# Nanobody variants against an Arachis plant mobile domain protein

The target was the aminotransferase-like plant mobile domain-containing protein from Arachis, or possibly one domain of it.

Target sequence: MLNEKFRNMSEEKKTIVRDLGFGGLMHIPPLRVHHQLLRELANNFKLGENRLKTGYDSFKIRQKIIGDALGINASGDLFPQKVNYKKLSEDDKEIFRRFQGKTLKSLTDEMMDIGVGNEHDRLMFKRIFILYIQMAFFLPTTINKISPVHLTPIFDMDTITERNWGGHVLSFIIKGITDYKKEKKKAIDGYLFALMIIYFHLSKNKDKKRVERPPKPWIANWSKEQLVERMRAEIEENMSDSSTFESETQEDSEDSPRKESSKKGKK

Starting nanobody, numbered sequentially along the chain: QLQLVESGGGLVQAGGSMRLSCAASGTLFLVLLGWHRQAPGKQRELVAKILLGRTKYDDSVKGRFTISRDNTKNTVYLQMNSLKVEDTAVYYCAARRLLGGSRVYWGQGTQVTVSS

All structures and outcomes here were computed, and none was measured experimentally.

1. Replacing glycine 53 with aspartate and arginine 54 with leucine, both in CDR2, was predicted to improve binding. Gly53 had made no stable contact, whereas Asp53 formed a salt bridge with target Arg39. Leu54 gave up the arginine's salt bridge to target Glu236 and its contact with Gln36, but stayed against Met239, a natural partner for an aliphatic side chain. The new charge pair may have outweighed the lost one, and both replacements entered the baseline.

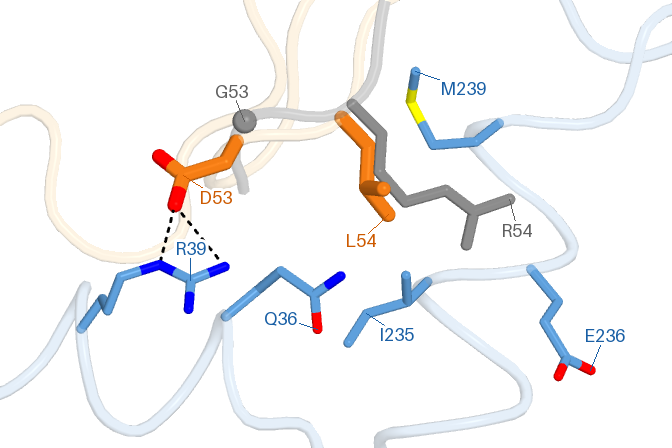
Glycine 53 to aspartate and arginine 54 to leucine, with old side chains in gray, new ones in orange, and target Gln36, Arg39, Glu236 and Met239 in blue. These views use one predicted model apiece and draw its polar contacts as dashes; some don't hold up in repeat predictions, and the text doesn't count them.

2. Changing phenylalanine 29 to tyrosine and leucine 30 to isoleucine in CDR1 gave a large predicted loss. Phe29 had nestled among target Glu40, Leu41, Asn44, Thr54 and Tyr199, while Leu30 touched Tyr199 and hydrogen-bonded to Glu40 through its backbone. The variant could not be placed reliably and was dropped. This snug site may have had little room for an added hydroxyl or a branch nearer the backbone.

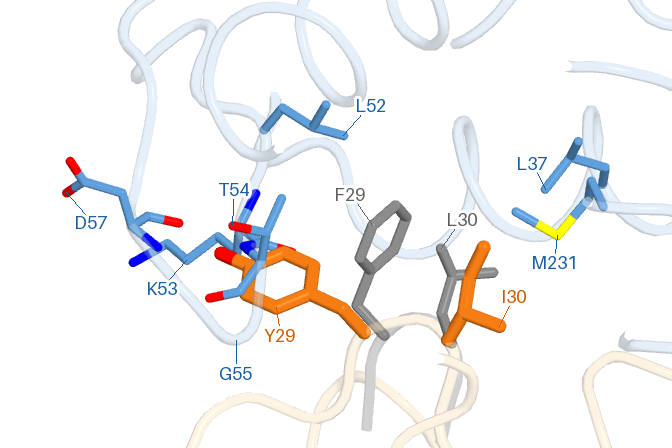
Phenylalanine 29 to tyrosine and leucine 30 to isoleucine, overlaid on the baseline pose near target Leu37, Thr54, Gly55 and Met231.

3. Predicted affinity fell sharply with leucine 54 to valine in CDR2 and leucine 98 to aspartate in CDR3. The two leucines had rested on target Met239 and Glu234, respectively, and no dependable arrangement emerged without them. Aspartate could have been repelled by Glu234, and the shorter valine may have reached Met239 less well. The baseline stood.

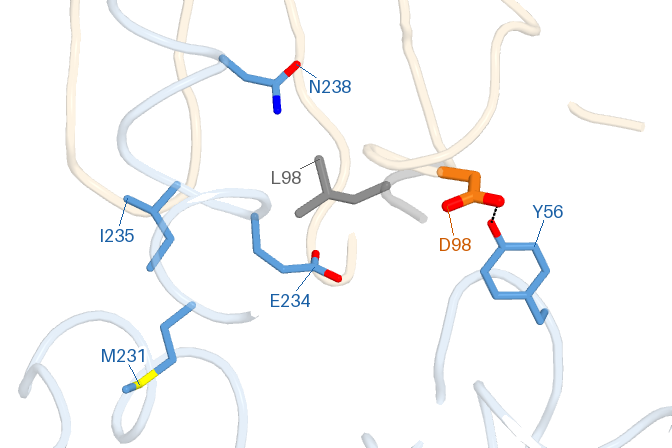
Leucine 98 to aspartate, with target Tyr56, Met231, Glu234, Ile235 and Asn238.

4. The CDR3 replacements leucine 98 to phenylalanine and serine 102 to arginine were predicted to impair binding. In the baseline, Leu98 lay against target Glu234 and Ser102 against Glu248. Although arginine might have paired with that glutamate, the modelled complex was too uncertain to show what either new side chain did. Added bulk was one possible cause, and neither replacement was kept.

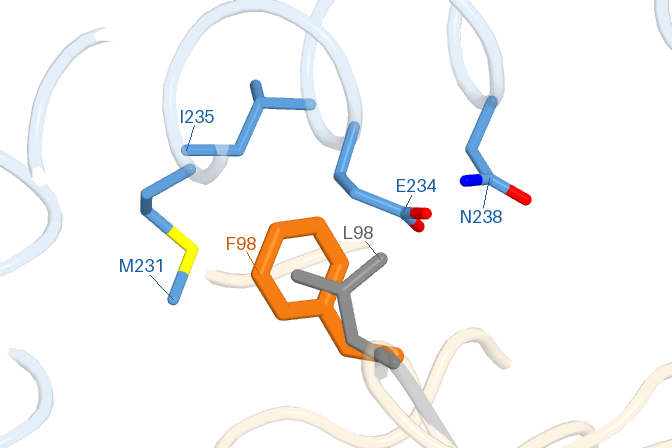
Leucine 98 to phenylalanine, superimposed on the baseline pose beside target Met231, Glu234, Ile235 and Asn238.

5. Leucine 52 to serine in CDR2, together with leucine 98 to histidine in CDR3, was expected to enhance affinity. Ser52 kept the contacts with target Gln36 and Glu40 and let go of Ile235. His98 still touched target Glu234, and it also lay against Ala233 and hydrogen-bonded to its backbone. The nanobody shifted, bringing its Leu30 against target Leu37 and Glu40 and its Leu54 against Gln36, while its Leu99 left target Phe200. Polar side chains plausibly suited these partly polar surroundings, though the gain could not be assigned to either alone. This variant became the baseline.

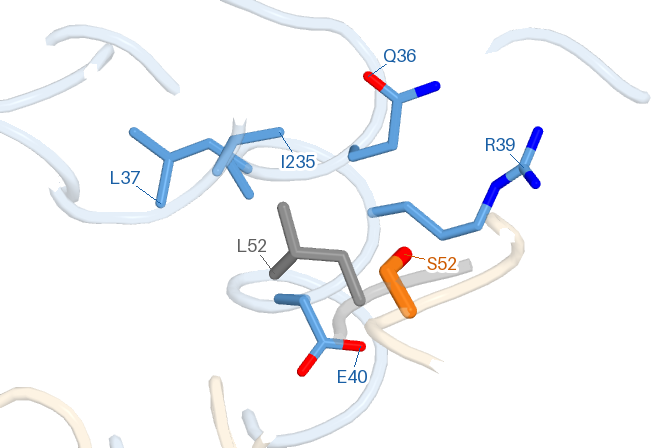
Leucine 52 to serine, with target Gln36, Leu37, Arg39, Glu40 and Ile235.

6. A variant combining leucine 28 to proline in CDR1 with valine 104 to leucine in CDR3 was predicted to be strongly deleterious. Leu28 had only grazed target Glu40, while Val104 sat against Phe245. No trustworthy pose was obtained. Proline may have distorted the backbone next to the nanobody's Phe29, or the longer leucine may have crowded the target's aromatic ring. Both replacements were discarded.

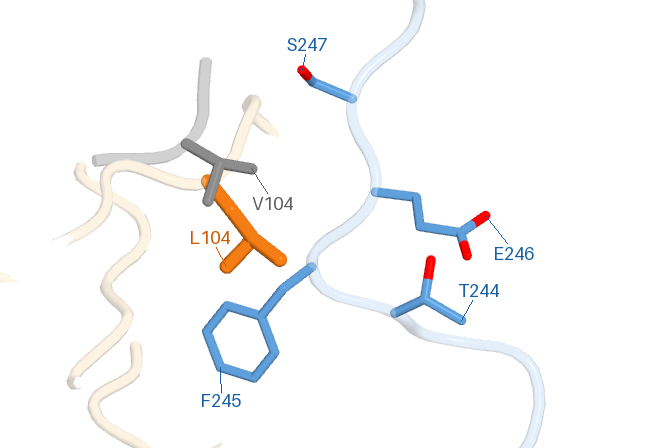
Valine 104 to leucine, overlaid on the baseline pose with target Thr244, Phe245, Glu246 and Ser247.

7. Phenylalanine 29 to histidine and leucine 32 to phenylalanine, both in CDR1, were expected to reduce affinity greatly. Phe29 had filled the site that includes target Leu41 and Tyr199, and Leu32 had leaned on target Phe245. The new residues could not be located with confidence. Histidine probably offered too little hydrophobic surface, or the second ring at Phe245 was too bulky. The baseline was retained.

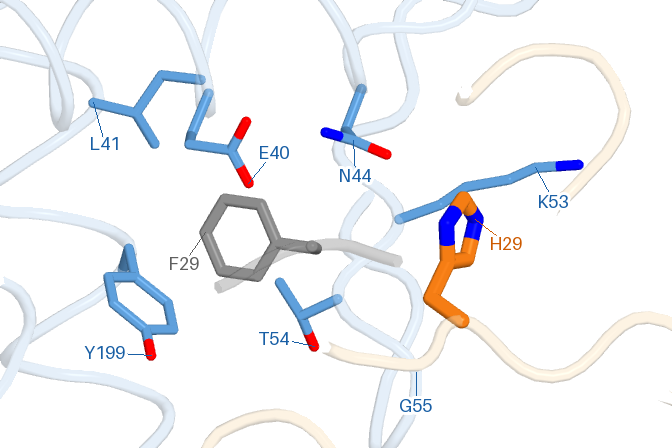
Phenylalanine 29 to histidine, laid onto the baseline pose among target Glu40, Leu41, Asn44, Thr54 and Tyr199.

8. With leucine 33 to asparagine in CDR1 and arginine 96 to lysine in CDR3, predicted affinity dropped steeply. Arg96 had hydrogen-bonded to target Asn238, Ser243 and the backbone of Thr244, whereas Leu33 only brushed Phe245. Lysine keeps the charge but lacks the broad guanidinium group that can serve several acceptors, and asparagine might have disturbed the nanobody's own packing. No reliable complex was available to check either idea, and the variant was set aside.

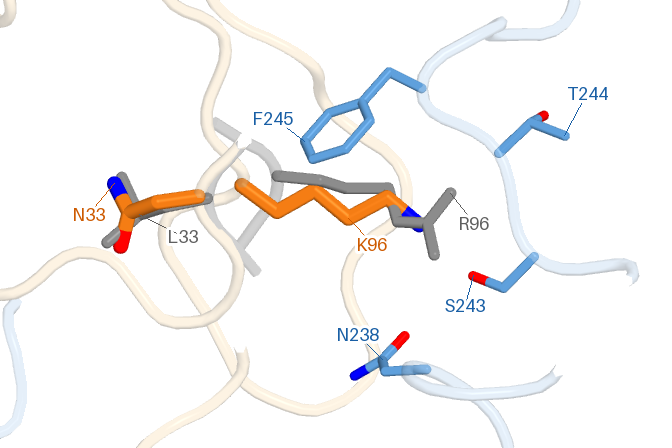
Leucine 33 to asparagine and arginine 96 to lysine, superimposed on the baseline pose with target Asn238, Ser243, Thr244 and Phe245.

9. Pairing leucine 33 to asparagine with the CDR2 reversion serine 52 to leucine produced a large predicted loss. Ser52 had contacted target Gln36 and Glu40, and Leu33 had scarcely reached Phe245; the variant's own contacts were uncertain. Since earlier baselines had accommodated Leu52, and both variants with Asn33 fared badly, the asparagine was the likelier cause, although it was not tested alone. Neither replacement was carried forward.

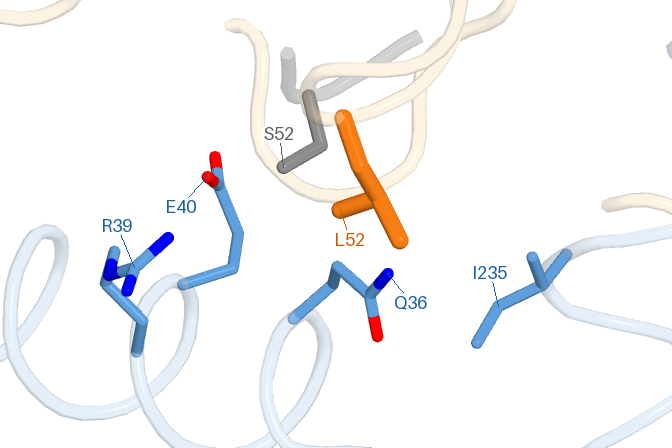
Serine 52 to leucine, with target Gln36, Arg39, Glu40 and Ile235.

10. Glycine 100 to glutamate and arginine 103 to leucine in CDR3 brought a predicted gain. Gly100 had made a backbone hydrogen bond to target Tyr56. Glu100 instead lay against that tyrosine, and the backbone of the nanobody's His98 now bonded to it. Position 103 made no lasting contact before or after. Elsewhere, nanobody Asp53 gained a hydrogen bond to target Gln36, nanobody Arg96 lost those to Asn238 and Ser243, and nanobody Lys49 parted from Phe245. A better fit around Tyr56 may have helped, but this mixed exchange did not clearly explain the result. Both replacements joined the baseline.

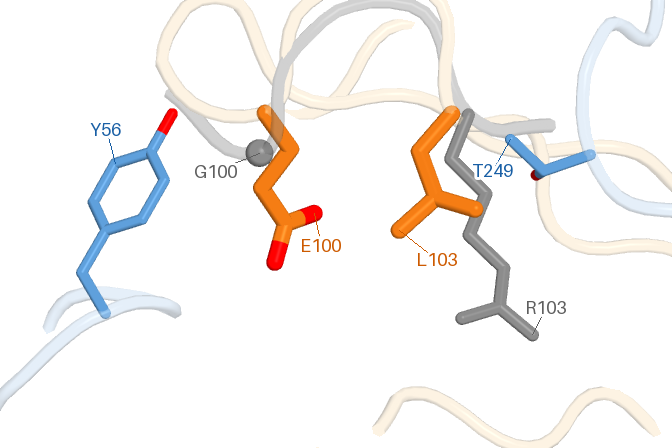
Glycine 100 to glutamate and arginine 103 to leucine, with target Tyr56 and Thr249.

11. Serine 52 to aspartate in CDR2 and histidine 98 to isoleucine in CDR3 were predicted to impair binding severely. Asp52 left target Gln36 and Glu40 for Ile235 and a salt bridge with Arg232. Ile98 touched target Asn238 in place of Tyr56, Ala233 and Glu234. In the shifted pose, the nanobody's Phe29 traded target Leu41, Asn44 and Thr54 for His34, Gln36 and Leu37. Repulsion between Asp52 and target Glu40 may have driven the move, for which the new salt bridge apparently did not compensate. The baseline was unchanged.

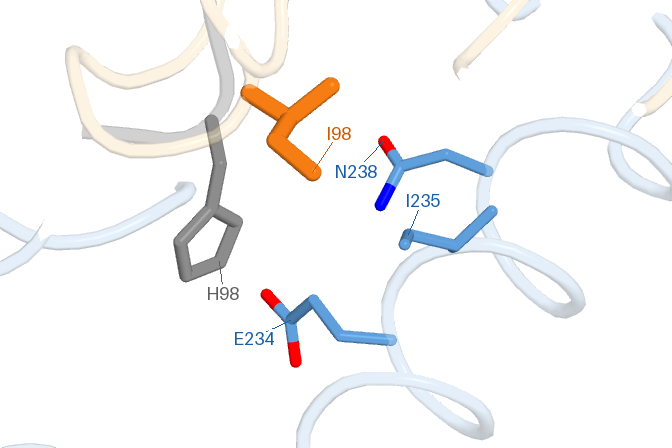
Histidine 98 to isoleucine, with the baseline nanobody laid onto the new pose near target Glu234, Ile235 and Asn238.

12. Changing leucine 51 to lysine in CDR2 and leucine 99 to glutamine in CDR3 made predicted affinity fall markedly. Leu51 had covered target Ile235 and Met239; Lys51 kept only Met239 and added a hydrogen bond to the backbone of Glu234. Leu99 had held target Tyr56 by packing and a backbone hydrogen bond, while Gln99 merely skimmed Asp57, Tyr199 and other residues. The nanobody's Ser52 also lost target Gln36 and Glu40. Despite some new contacts elsewhere, polar side chains seemed poor substitutes for these leucines, and the variant was dropped.

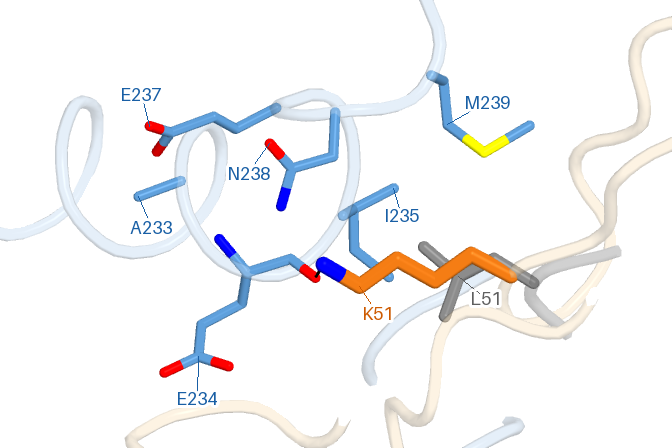
Leucine 51 to lysine, with target Glu234, Ile235, Asn238 and Met239.

13. The CDR3 pair arginine 97 to valine and glutamate 100 to tryptophan was predicted to be highly deleterious. Arg97 had lain along target Gly55 and Tyr56, but Val97 made only a glancing contact with Glu40. Trp100 left target Tyr56 for the site lined by Glu40, Leu41, Asn44, Thr54 and Tyr199, and hydrogen-bonded to Glu234. The pose changed, and the nanobody's Phe29 lost target Glu40, Leu41 and Asn44. The tryptophan thus appeared to compete for a site that was already well filled. The baseline stayed in place.

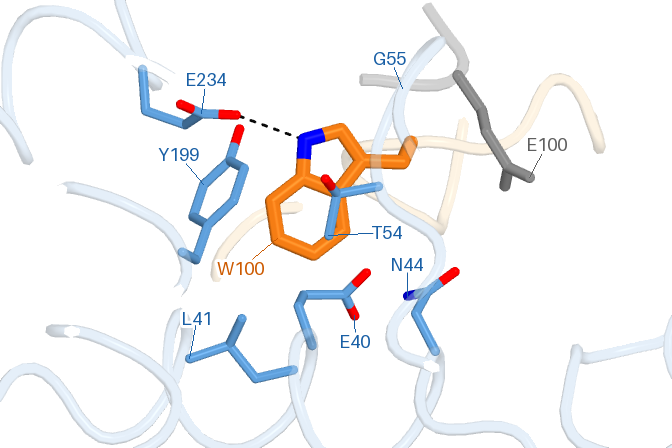
Glutamate 100 to tryptophan, with target Glu40, Leu41, Asn44, Thr54, Tyr199 and Glu234.

14. Leucine 28 to serine in CDR1 with histidine 98 to lysine in CDR3 was expected to reduce affinity substantially. Leu28 had lightly touched target Glu40 and Asn44, while His98 had engaged Tyr56, Ala233 and Glu234. A positive charge near Glu234 might have looked attractive, but the variant gave no credible pose and the cause remained unresolved. It was not retained.

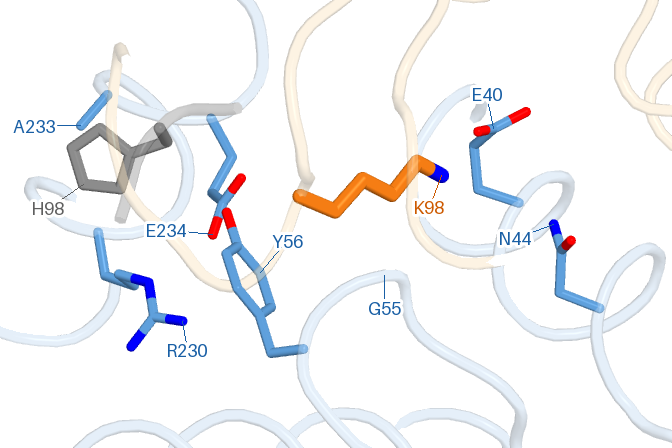
Histidine 98 to lysine, overlaid on the baseline pose with target Tyr56, Arg230, Ala233 and Glu234.

15. Replacing leucine 30 in CDR1 and leucine 103 in CDR3 with isoleucine led to a large predicted loss. Ile30 kept the backbone hydrogen bond to target Glu40 and the packing against Glu40, Tyr199 and Glu234, but lost Leu37. Position 103 still had no stable partner. Nanobody Leu51 gained contact with target Asn238, while hydrogen bonds from nanobody Lys49 to the Asn238 backbone and from nanobody Asp53 to Gln36 disappeared. These modest changes explained the size of the loss poorly, although variant 2 also cast suspicion on Ile30. The baseline was kept.

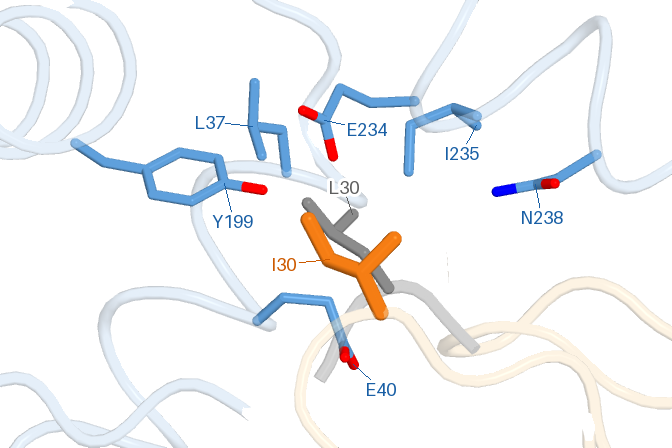
Leucine 30 to isoleucine, with target Leu37, Glu40, Tyr199 and Glu234.

The best design was variant 10, which carried Ser52, Asp53, Leu54, His98, Glu100 and Leu103. It had a confidently modelled interface and was predicted to bind far better than the starting nanobody.

Final sequence: QLQLVESGGGLVQAGGSMRLSCAASGTLFLVLLGWHRQAPGKQRELVAKILSDLTKYDDSVKGRFTISRDNTKNTVYLQMNSLKVEDTAVYYCAARRHLEGSLVYWGQGTQVTVSS

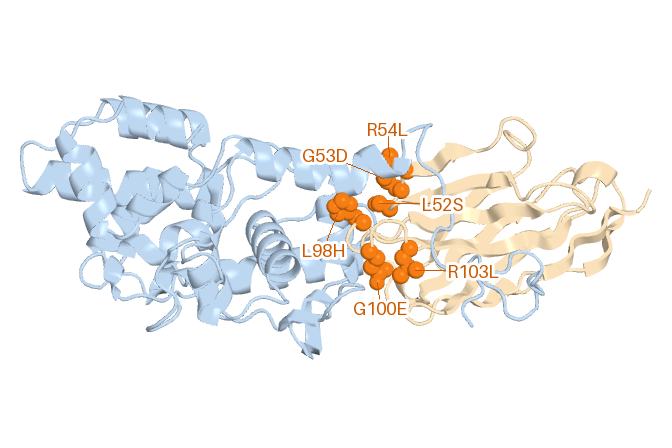
The whole final complex, with the target in pale blue, the nanobody in pale orange and the side chains that differ from the start as orange spheres.

Overall, the predictions favored hydrophobic anchors bordered by polar contacts, although paired replacements left each individual preference an inference. In CDR1, they favored phenylalanine at 29, among target Leu41, Asn44, Thr54 and Tyr199, and leucine at 30, reaching target Leu37. The nanobody's Leu32, His36, Leu46, Ala94, Arg96, Val104 and Trp106 enclosed target Phe245. In CDR2, the favored residues were leucines at 51 and 54 against target Met239, a small neutral serine at 52 and aspartate at 53 facing target Arg39. Nanobody Lys49 bonded to the target backbone, and nanobody Lys56 and Arg69 paired with target Asp241 and Glu40. In CDR3, Arg97, His98, Leu99 and Glu100 gathered around target Tyr56.

The predictions argued against polar residues at the nanobody's hydrophobic positions 29, 33, 51 and 99, aspartate at 52 or 98 beside target glutamates, and a large aromatic at 100 that competes with Phe29. Even conservative replacements, such as isoleucine at 30 or lysine at 96, appeared only in variants with large predicted losses.